The target was Cmr5, a type III-B CRISPR-associated protein from Caloranaerobacter azorensis: MVYVVLIKWVIQMSSRRISHYIVKCMEVLDNINSEDNIVDNEGRIPREFNGYISSFGACIIQNGLLPAVAFFENKNANSQQDRRKLMKIILKVLDEETKENSLFQYLLKNKSEEKILRKEIINIVIALQQVIRTYELV

The starting design was a 65-residue minibinder: SLSKEEVLKKAWEIFEDARDFLKKVDDDDEEFKENIEEFEQLMDLIKNNPDEFWEKFKEALEELQ

Co-folded model of the target and the binder:
Amino acid sequence: MVYVVLIKWVIQMSSRRISHYIVKCMEVLDNINSEDNIVDNEGRIPREFNGYISSFGACIIQNGLLPAVAFFENKNANSQQDRRKLMKIILKVLDEETKENSLFQYLLKNKSEEKILRKEIINIVIALQQVIRTYELV
Amino acid sequence: SLSKEEVLKKAWEIFEDARDFLKKVDDDDEEFKENIEEFEQLMDLIKNNPDEFWEKFKEALEELQ
Repeated sequence: MVYVVLIKWVIQMSSRRISHYIVKCMEVLDNINSEDNIVDNEGRIPREFNGYISSFGACIIQNGLLPAVAFFENKNANSQQDRRKLMKIILKVLDEETKENSLFQYLLKNKSEEKILRKEIINIVIALQQVIRTYELV
Repeated sequence: SLSKEEVLKKAWEIFEDARDFLKKVDDDDEEFKENIEEFEQLMDLIKNNPDEFWEKFKEALEELQ
């Protein structure tokens, strides 16, 4: 509850891209299919996703956008929760109408815009970090 | 539970984490610089005028009800 009020206050105080993506992240988490969602049937998010989104942000900085997305879309990863769900959520936030199945394929198809997309995804990472904190973590 | 101390701590953590991440990105991007400044202004408000931050937060909370 406290984080929900703080986030809504930030939205009212800022017109930046981060505020725009906070709204879109909340809409995506409310509307995405349950099998792709990080929010469970009781409206809670596994605590590991808080760490995973931070690790994704760090990975972008250290290794670049495409390697970070590839690493997080690895279906053979040894992680407690399915990190690929974060990549699907980010894709829907970035382009709700896309026909692409994965963020990696989306980035390859739009490689000429990679610099712009990197900037947008960085803003989405910040927004998603804040939005995840508005949920009860389990 | 909406204690003043808990709200100020959680707000600081949110703003600090966002500010720190953008600084580590270290892109020469005007929008990122503006976002850093905005988060630092919010953190300065918490540090220097926590009662003002708390009153504005309570006003926002009342608007949600």

The site was mostly helical. The target's N-terminal stretch offered V5, L6 and W9, while its I61, I122 and I126 formed a hydrophobic patch, with R17, K119, Q130 and R133 supplying polar groups. All structures and binding effects here, however plausible, were computed rather than measured. Each step edited the template, meaning the best design so far.

The first step was F53→V, in binder helix 3, where the phenylalanine lay against target L6 and W9. Binding was expected to stay level, and the template was kept. Valine held W9 but let go of L6, suggesting that the full ring was dispensable.

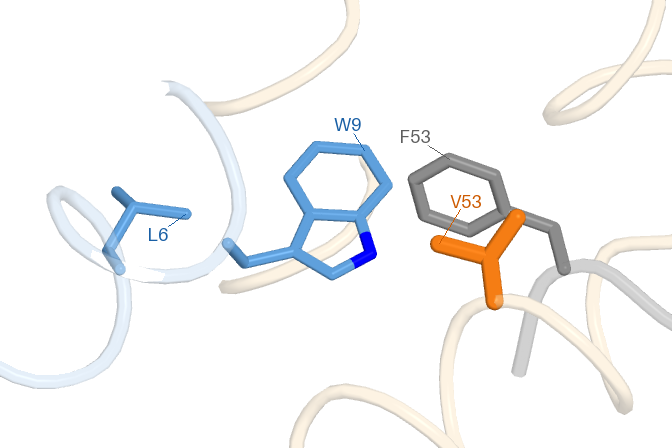
F53→V beside target L6 and W9, with the old side chain gray, the new one orange and target residues blue. Dashes in these pictures mark polar contacts in a single prediction; the text counts only contacts that most of the models share.

E31→Y replaced a helix 2 glutamate that hydrogen-bonded to the backbone of target R17 and formed a salt bridge with target K119. Affinity was estimated to be far lower than the template's. The variant could not be placed reliably, perhaps because a bulky neutral ring suited this basic spot poorly.

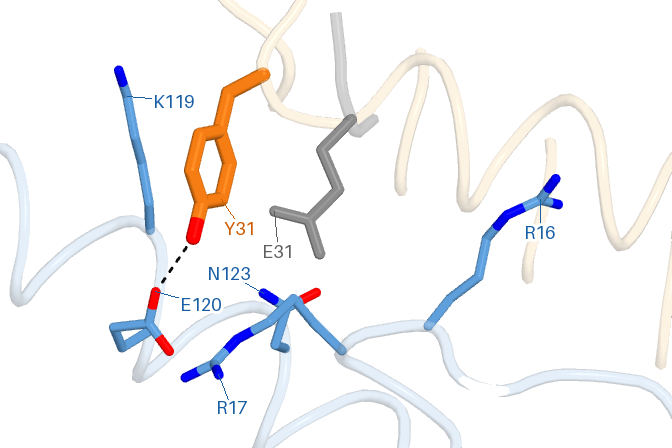
E31→Y with target R16, R17, K119, E120 and N123.

D29→W/F57→G/L64→H changed a loop aspartate paired with target K119 and two helix 3 residues covering target V5, L6 and K8. The binder showed a large predicted loss in affinity. No dependable complex emerged, so lost charge and lost packing could not be separated.

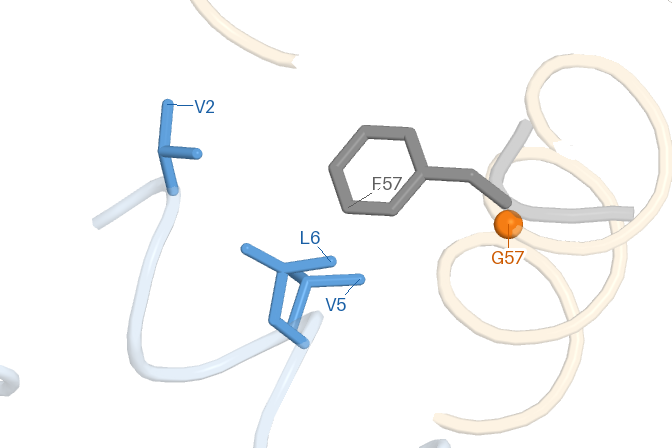
F57→G near target V2, V5 and L6, with the variant laid onto the earlier pose.

In F39→Y/K56→Q/F57→Y, the old residues touched target I18, W9 and the V5–L6 pair, respectively. The modelled interaction strengthened greatly, and this became the template. Binder Y39 hydrogen-bonded to target Q130, binder Q56 did likewise with target W9, and binder Y57 kept the old packing. The added hydrogen bonds probably helped, though no edit could be credited alone.

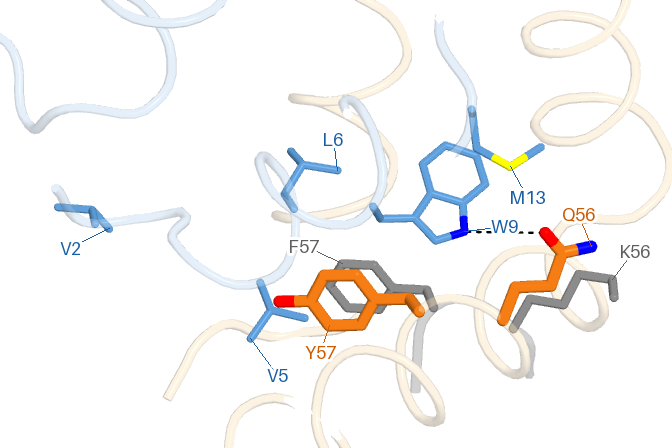
F57→Y and K56→Q with target V5, L6, W9 and M13.

Next came E6→I/L22→Y/E31→Q. The first residue grazed target Y3, the second rested on target I126, and the third now bridged target R17 and K119. Binding was expected to decrease. Binder Y22 and Q31 both hydrogen-bonded to target N123, while binder I6 found no lasting partner. The new bonds may not have repaid the lost salt bridges.

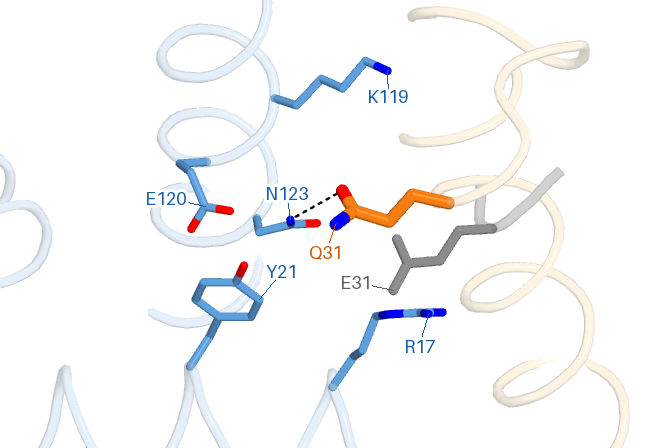
E31→Q among target R17, K119 and N123.

L64→D altered a leucine near the binder's C-terminus that contacted target V4, V5 and K8. Estimated affinity fell below the template's. Aspartate formed a salt bridge with that lysine but left both valines, and an ion pair at the edge was probably worth less than the nonpolar cover.

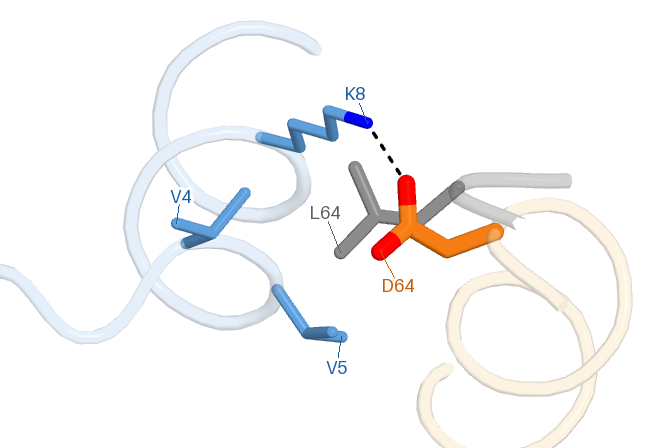
L64→D beside target V4, V5 and K8.

F21→M/F32→Y/A60→V changed a helix 1 ring seated among target G57, I61, I122, V125 and I126, a helix 2 ring on target K119 and I122, and an alanine on target W9. A large loss in affinity was predicted. Valine added target V5, but methionine shifted toward target S54, and both it and tyrosine lost target I122. Poorer filling of the hydrophobic patch was a likely cause.

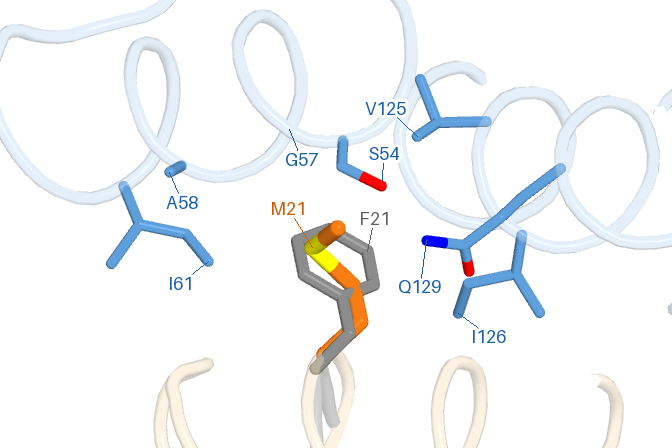
F21→M with target S54, G57, I61, V125 and I126.

K10→L/I14→V/V25→F ran along helix 1. The lysine touched target Y3 and L6 and bonded to the backbone of target R133, the isoleucine met target Q130 and R133, and the valine met target I61 and I122. The computed interaction weakened sharply. Binder F25 kept the same partners, but binder L10 lost the hydrogen bond and binder V14 left target Q130, either of which could have mattered.

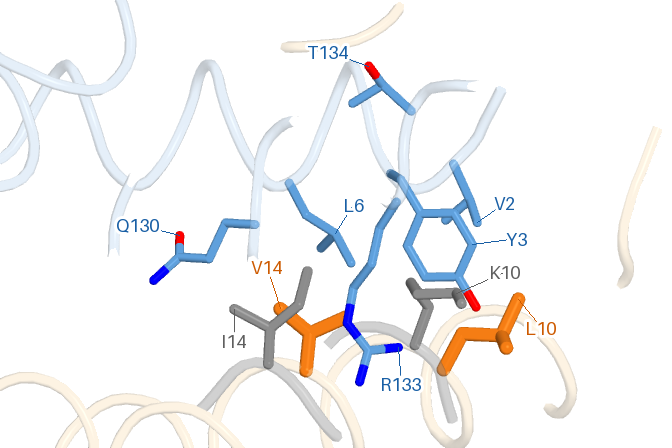
I14→V and K10→L near target Y3, L6, Q130 and R133.

A11→G removed a helix 1 methyl group resting on target L6. Binding was expected to decrease steeply. Glycine hardly reached that leucine, and neighbouring binder K10 lost its bond to target R133. Both lost packing and glycine's tendency to loosen helices may have contributed.

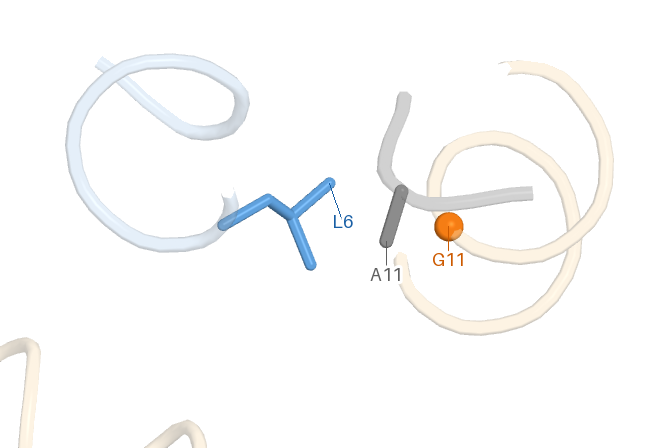
A11→G opposite target L6.

L2→N/K10→L/K24→R replaced a leucine on target V2 and Y3, the lysine bonded to target R133, and a lysine skimming target I61. Affinity was estimated to be far below the template's. Asparagine kept only target V2, arginine stayed marginal, and binder L10 again lacked the hydrogen bond, a recurring suspect though not an isolated one.

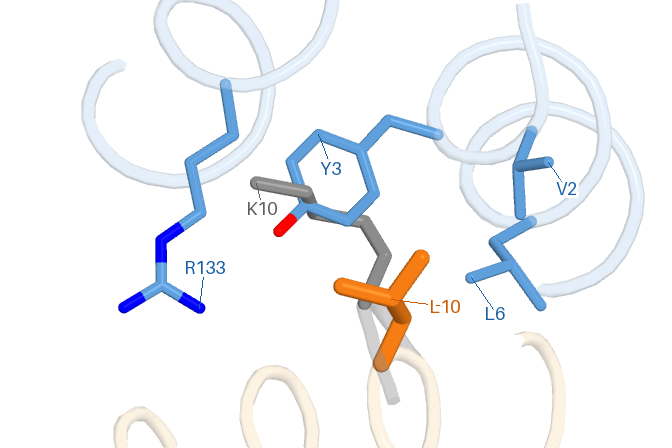
K10→L with target V2, Y3, L6 and R133.

A60→I enlarged a helix 3 residue that touched only target W9. The binder showed a predicted gain in affinity, and the edit joined the template. Isoleucine reached target V5 and K8 as well, apparently filling space that alanine had left open.

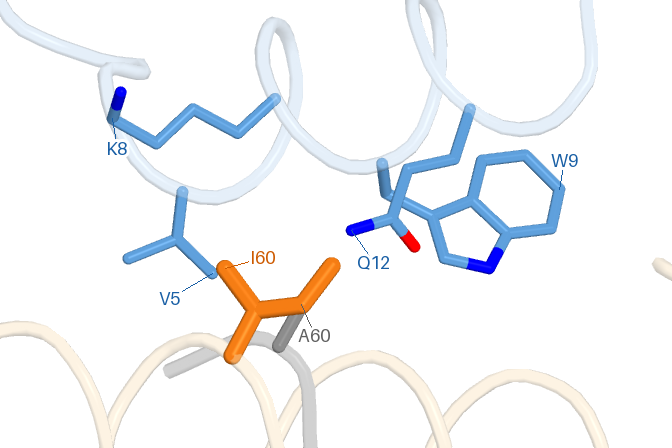
A60→I among target V5, K8, W9 and Q12.

I60→T put a hydroxyl into that same contact with target V5, K8 and W9. The modelled interaction persisted about unaltered, and the template kept isoleucine. Threonine retained those partners and hydrogen-bonded to target Q12, possibly offsetting its smaller nonpolar surface.

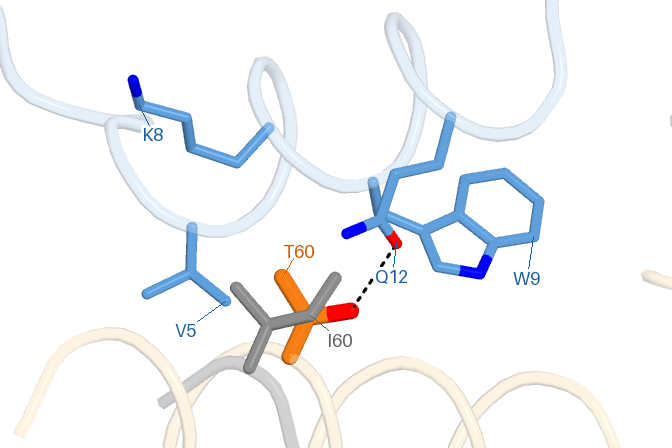
I60→T among target V5, K8, W9 and Q12.

L22→F/F32→M/L61→F exchanged residues lying on target I126, on target K119 and I122, and on target V5, respectively. Binding was expected to decrease greatly. With no trustworthy arrangement, contacts could not explain this, though shape may have mattered, since all three stayed hydrophobic.

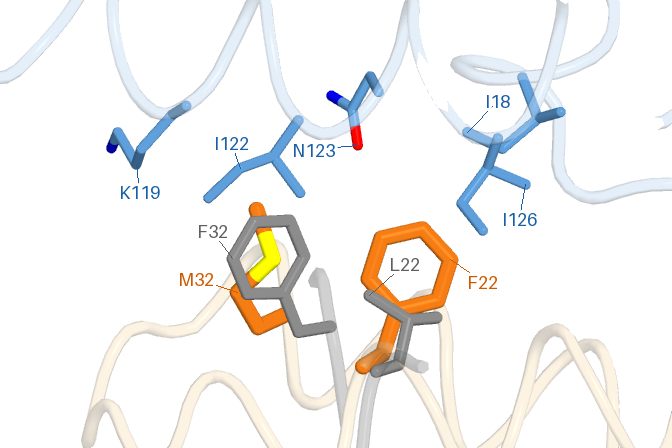
L22→F and F32→M near target I18, K119, I122 and I126.

Y39→M replaced the helix 2 tyrosine bonded to target Q130. Estimated affinity was far lower than the template's. Methionine only brushed target I18, I126 and Q130. This single edit argued that the tyrosine mattered, without separating its ring from its hydroxyl.

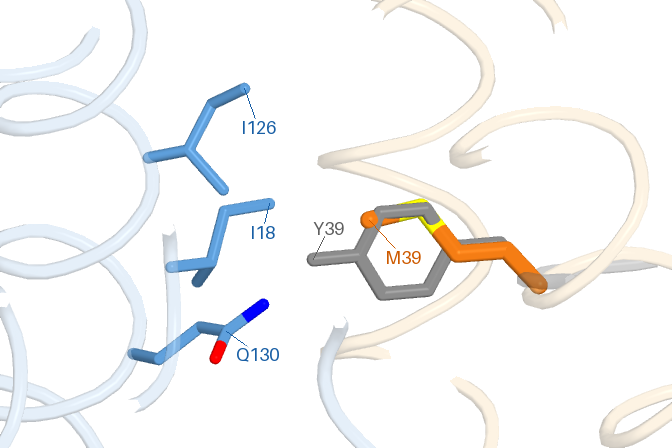
Y39→M with target I18, I126 and Q130.

F15→Y/F21→L/F32→D changed rings that sat on target W9 and V10, in the hydrophobic patch, and on target K119 and I122, respectively. The binder showed a heavy predicted loss in affinity. Its position became uncertain, plausibly because two rings around target I122 had given way to a smaller side chain and a charge.

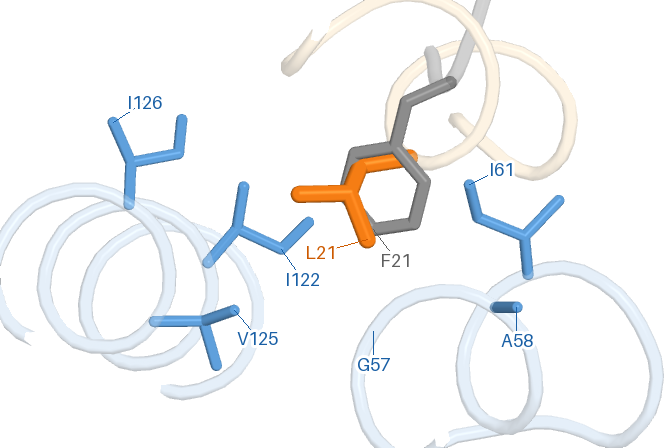
F21→L among target G57, I61, I122, V125 and I126.

D29→Y/E31→I/L45→F replaced both acids paired with target K119 and a leucine on target W9. The computed interaction weakened greatly. Tyrosine made no stable contact, isoleucine lay against target K115 and K119, and phenylalanine met target W9 and M13. Such packing seemed a poor substitute for the salt bridges.

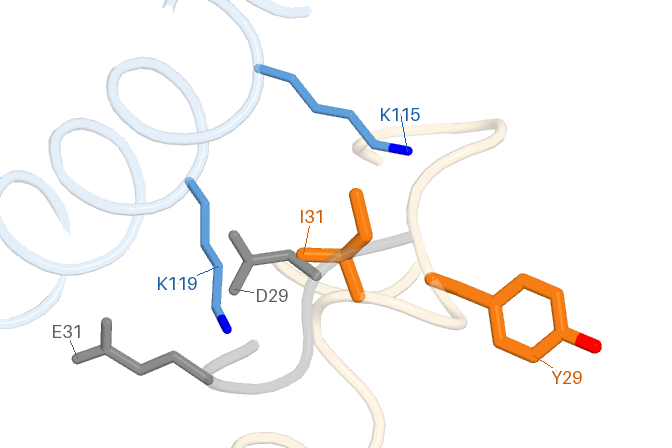
E31→I and D29→Y near target K115 and K119, with the old binder laid onto the new pose.

In A18→Y/E31→Q/E38→R, the alanine grazed target I126 and Q130, the first glutamate paired with target R17 and K119, and the second skimmed target S15. Binding was expected to fall far below the template's. No convincing placement was found; crowding by tyrosine and a more positive helix facing basic residues were both possible causes.

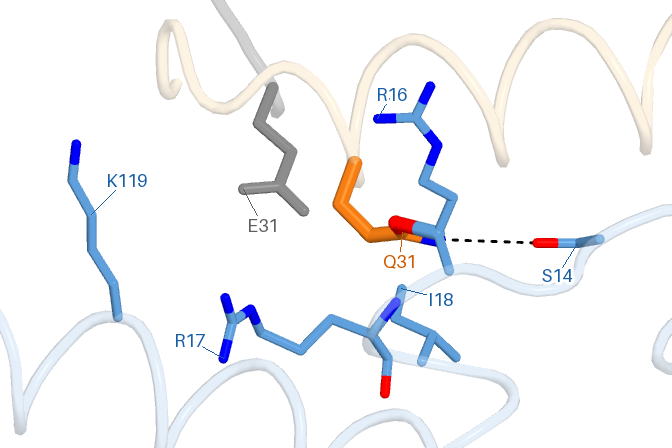
E31→Q with target R16, R17 and K119.

F15→H/K24→R/F53→Y changed a ring on target W9 and V10, the lysine near target I61, and a ring on target L6 and W9. Affinity was estimated to be much lower than the template's. Histidine touched target M13 instead, arginine remained peripheral, and tyrosine kept only target W9. Since valine at binder position 53 had lost target L6 without evident cost, histidine was the likelier cause, though unproven.

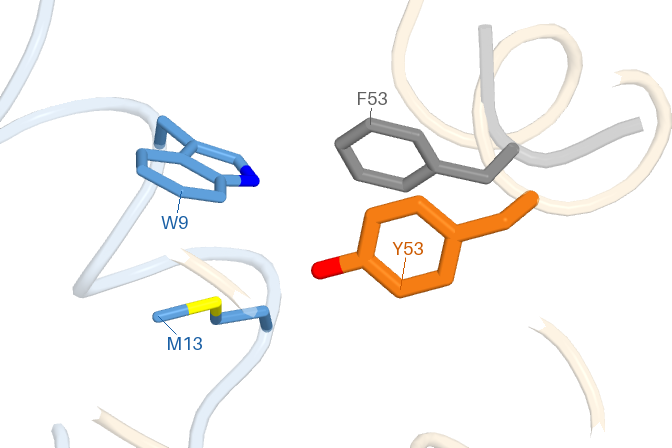
F53→Y beside target W9 and M13, with the old binder laid onto the new pose.

The best design carried F39→Y/K56→Q/F57→Y/A60→I, had a confidently modelled interface, and was predicted to bind far better than the start: SLSKEEVLKKAWEIFEDARDFLKKVDDDDEEFKENIEEYEQLMDLIKNNPDEFWEQYKEILEELQ

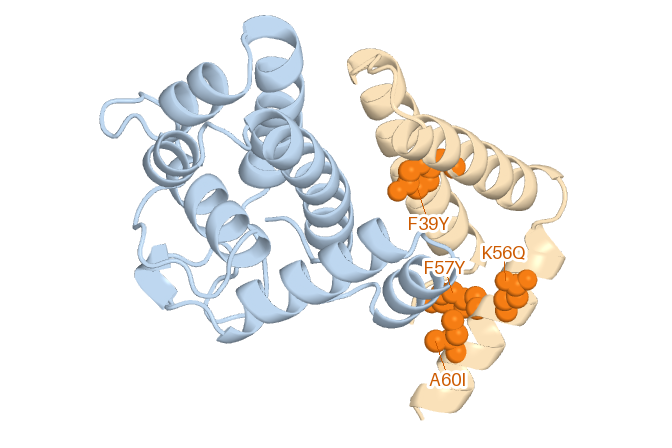
The final complex, with the target pale blue, the binder pale orange and side chains differing from the start as orange spheres.

The predictions favored close nonpolar cover of the target's N-terminal helix: alanine rather than glycine at binder position 11, isoleucine or threonine rather than alanine at 60, and leucine rather than aspartate at 64, while 53 tolerated valine. They also favored specific polar partners, above all binder Y39 at target Q130 and binder E31 at target R17 and K119.

On the weaker evidence of combined edits, they favored keeping the binder's F15, F21 and F32 rings, its D29 charge and its K10 hydrogen bond, along with its new Q56 and Y57. The changes to avoid, by these predictions, were neutralizing the acids facing target K119, shrinking the rings over the hydrophobic patch, and trading snug packing for glycine or a peripheral charge.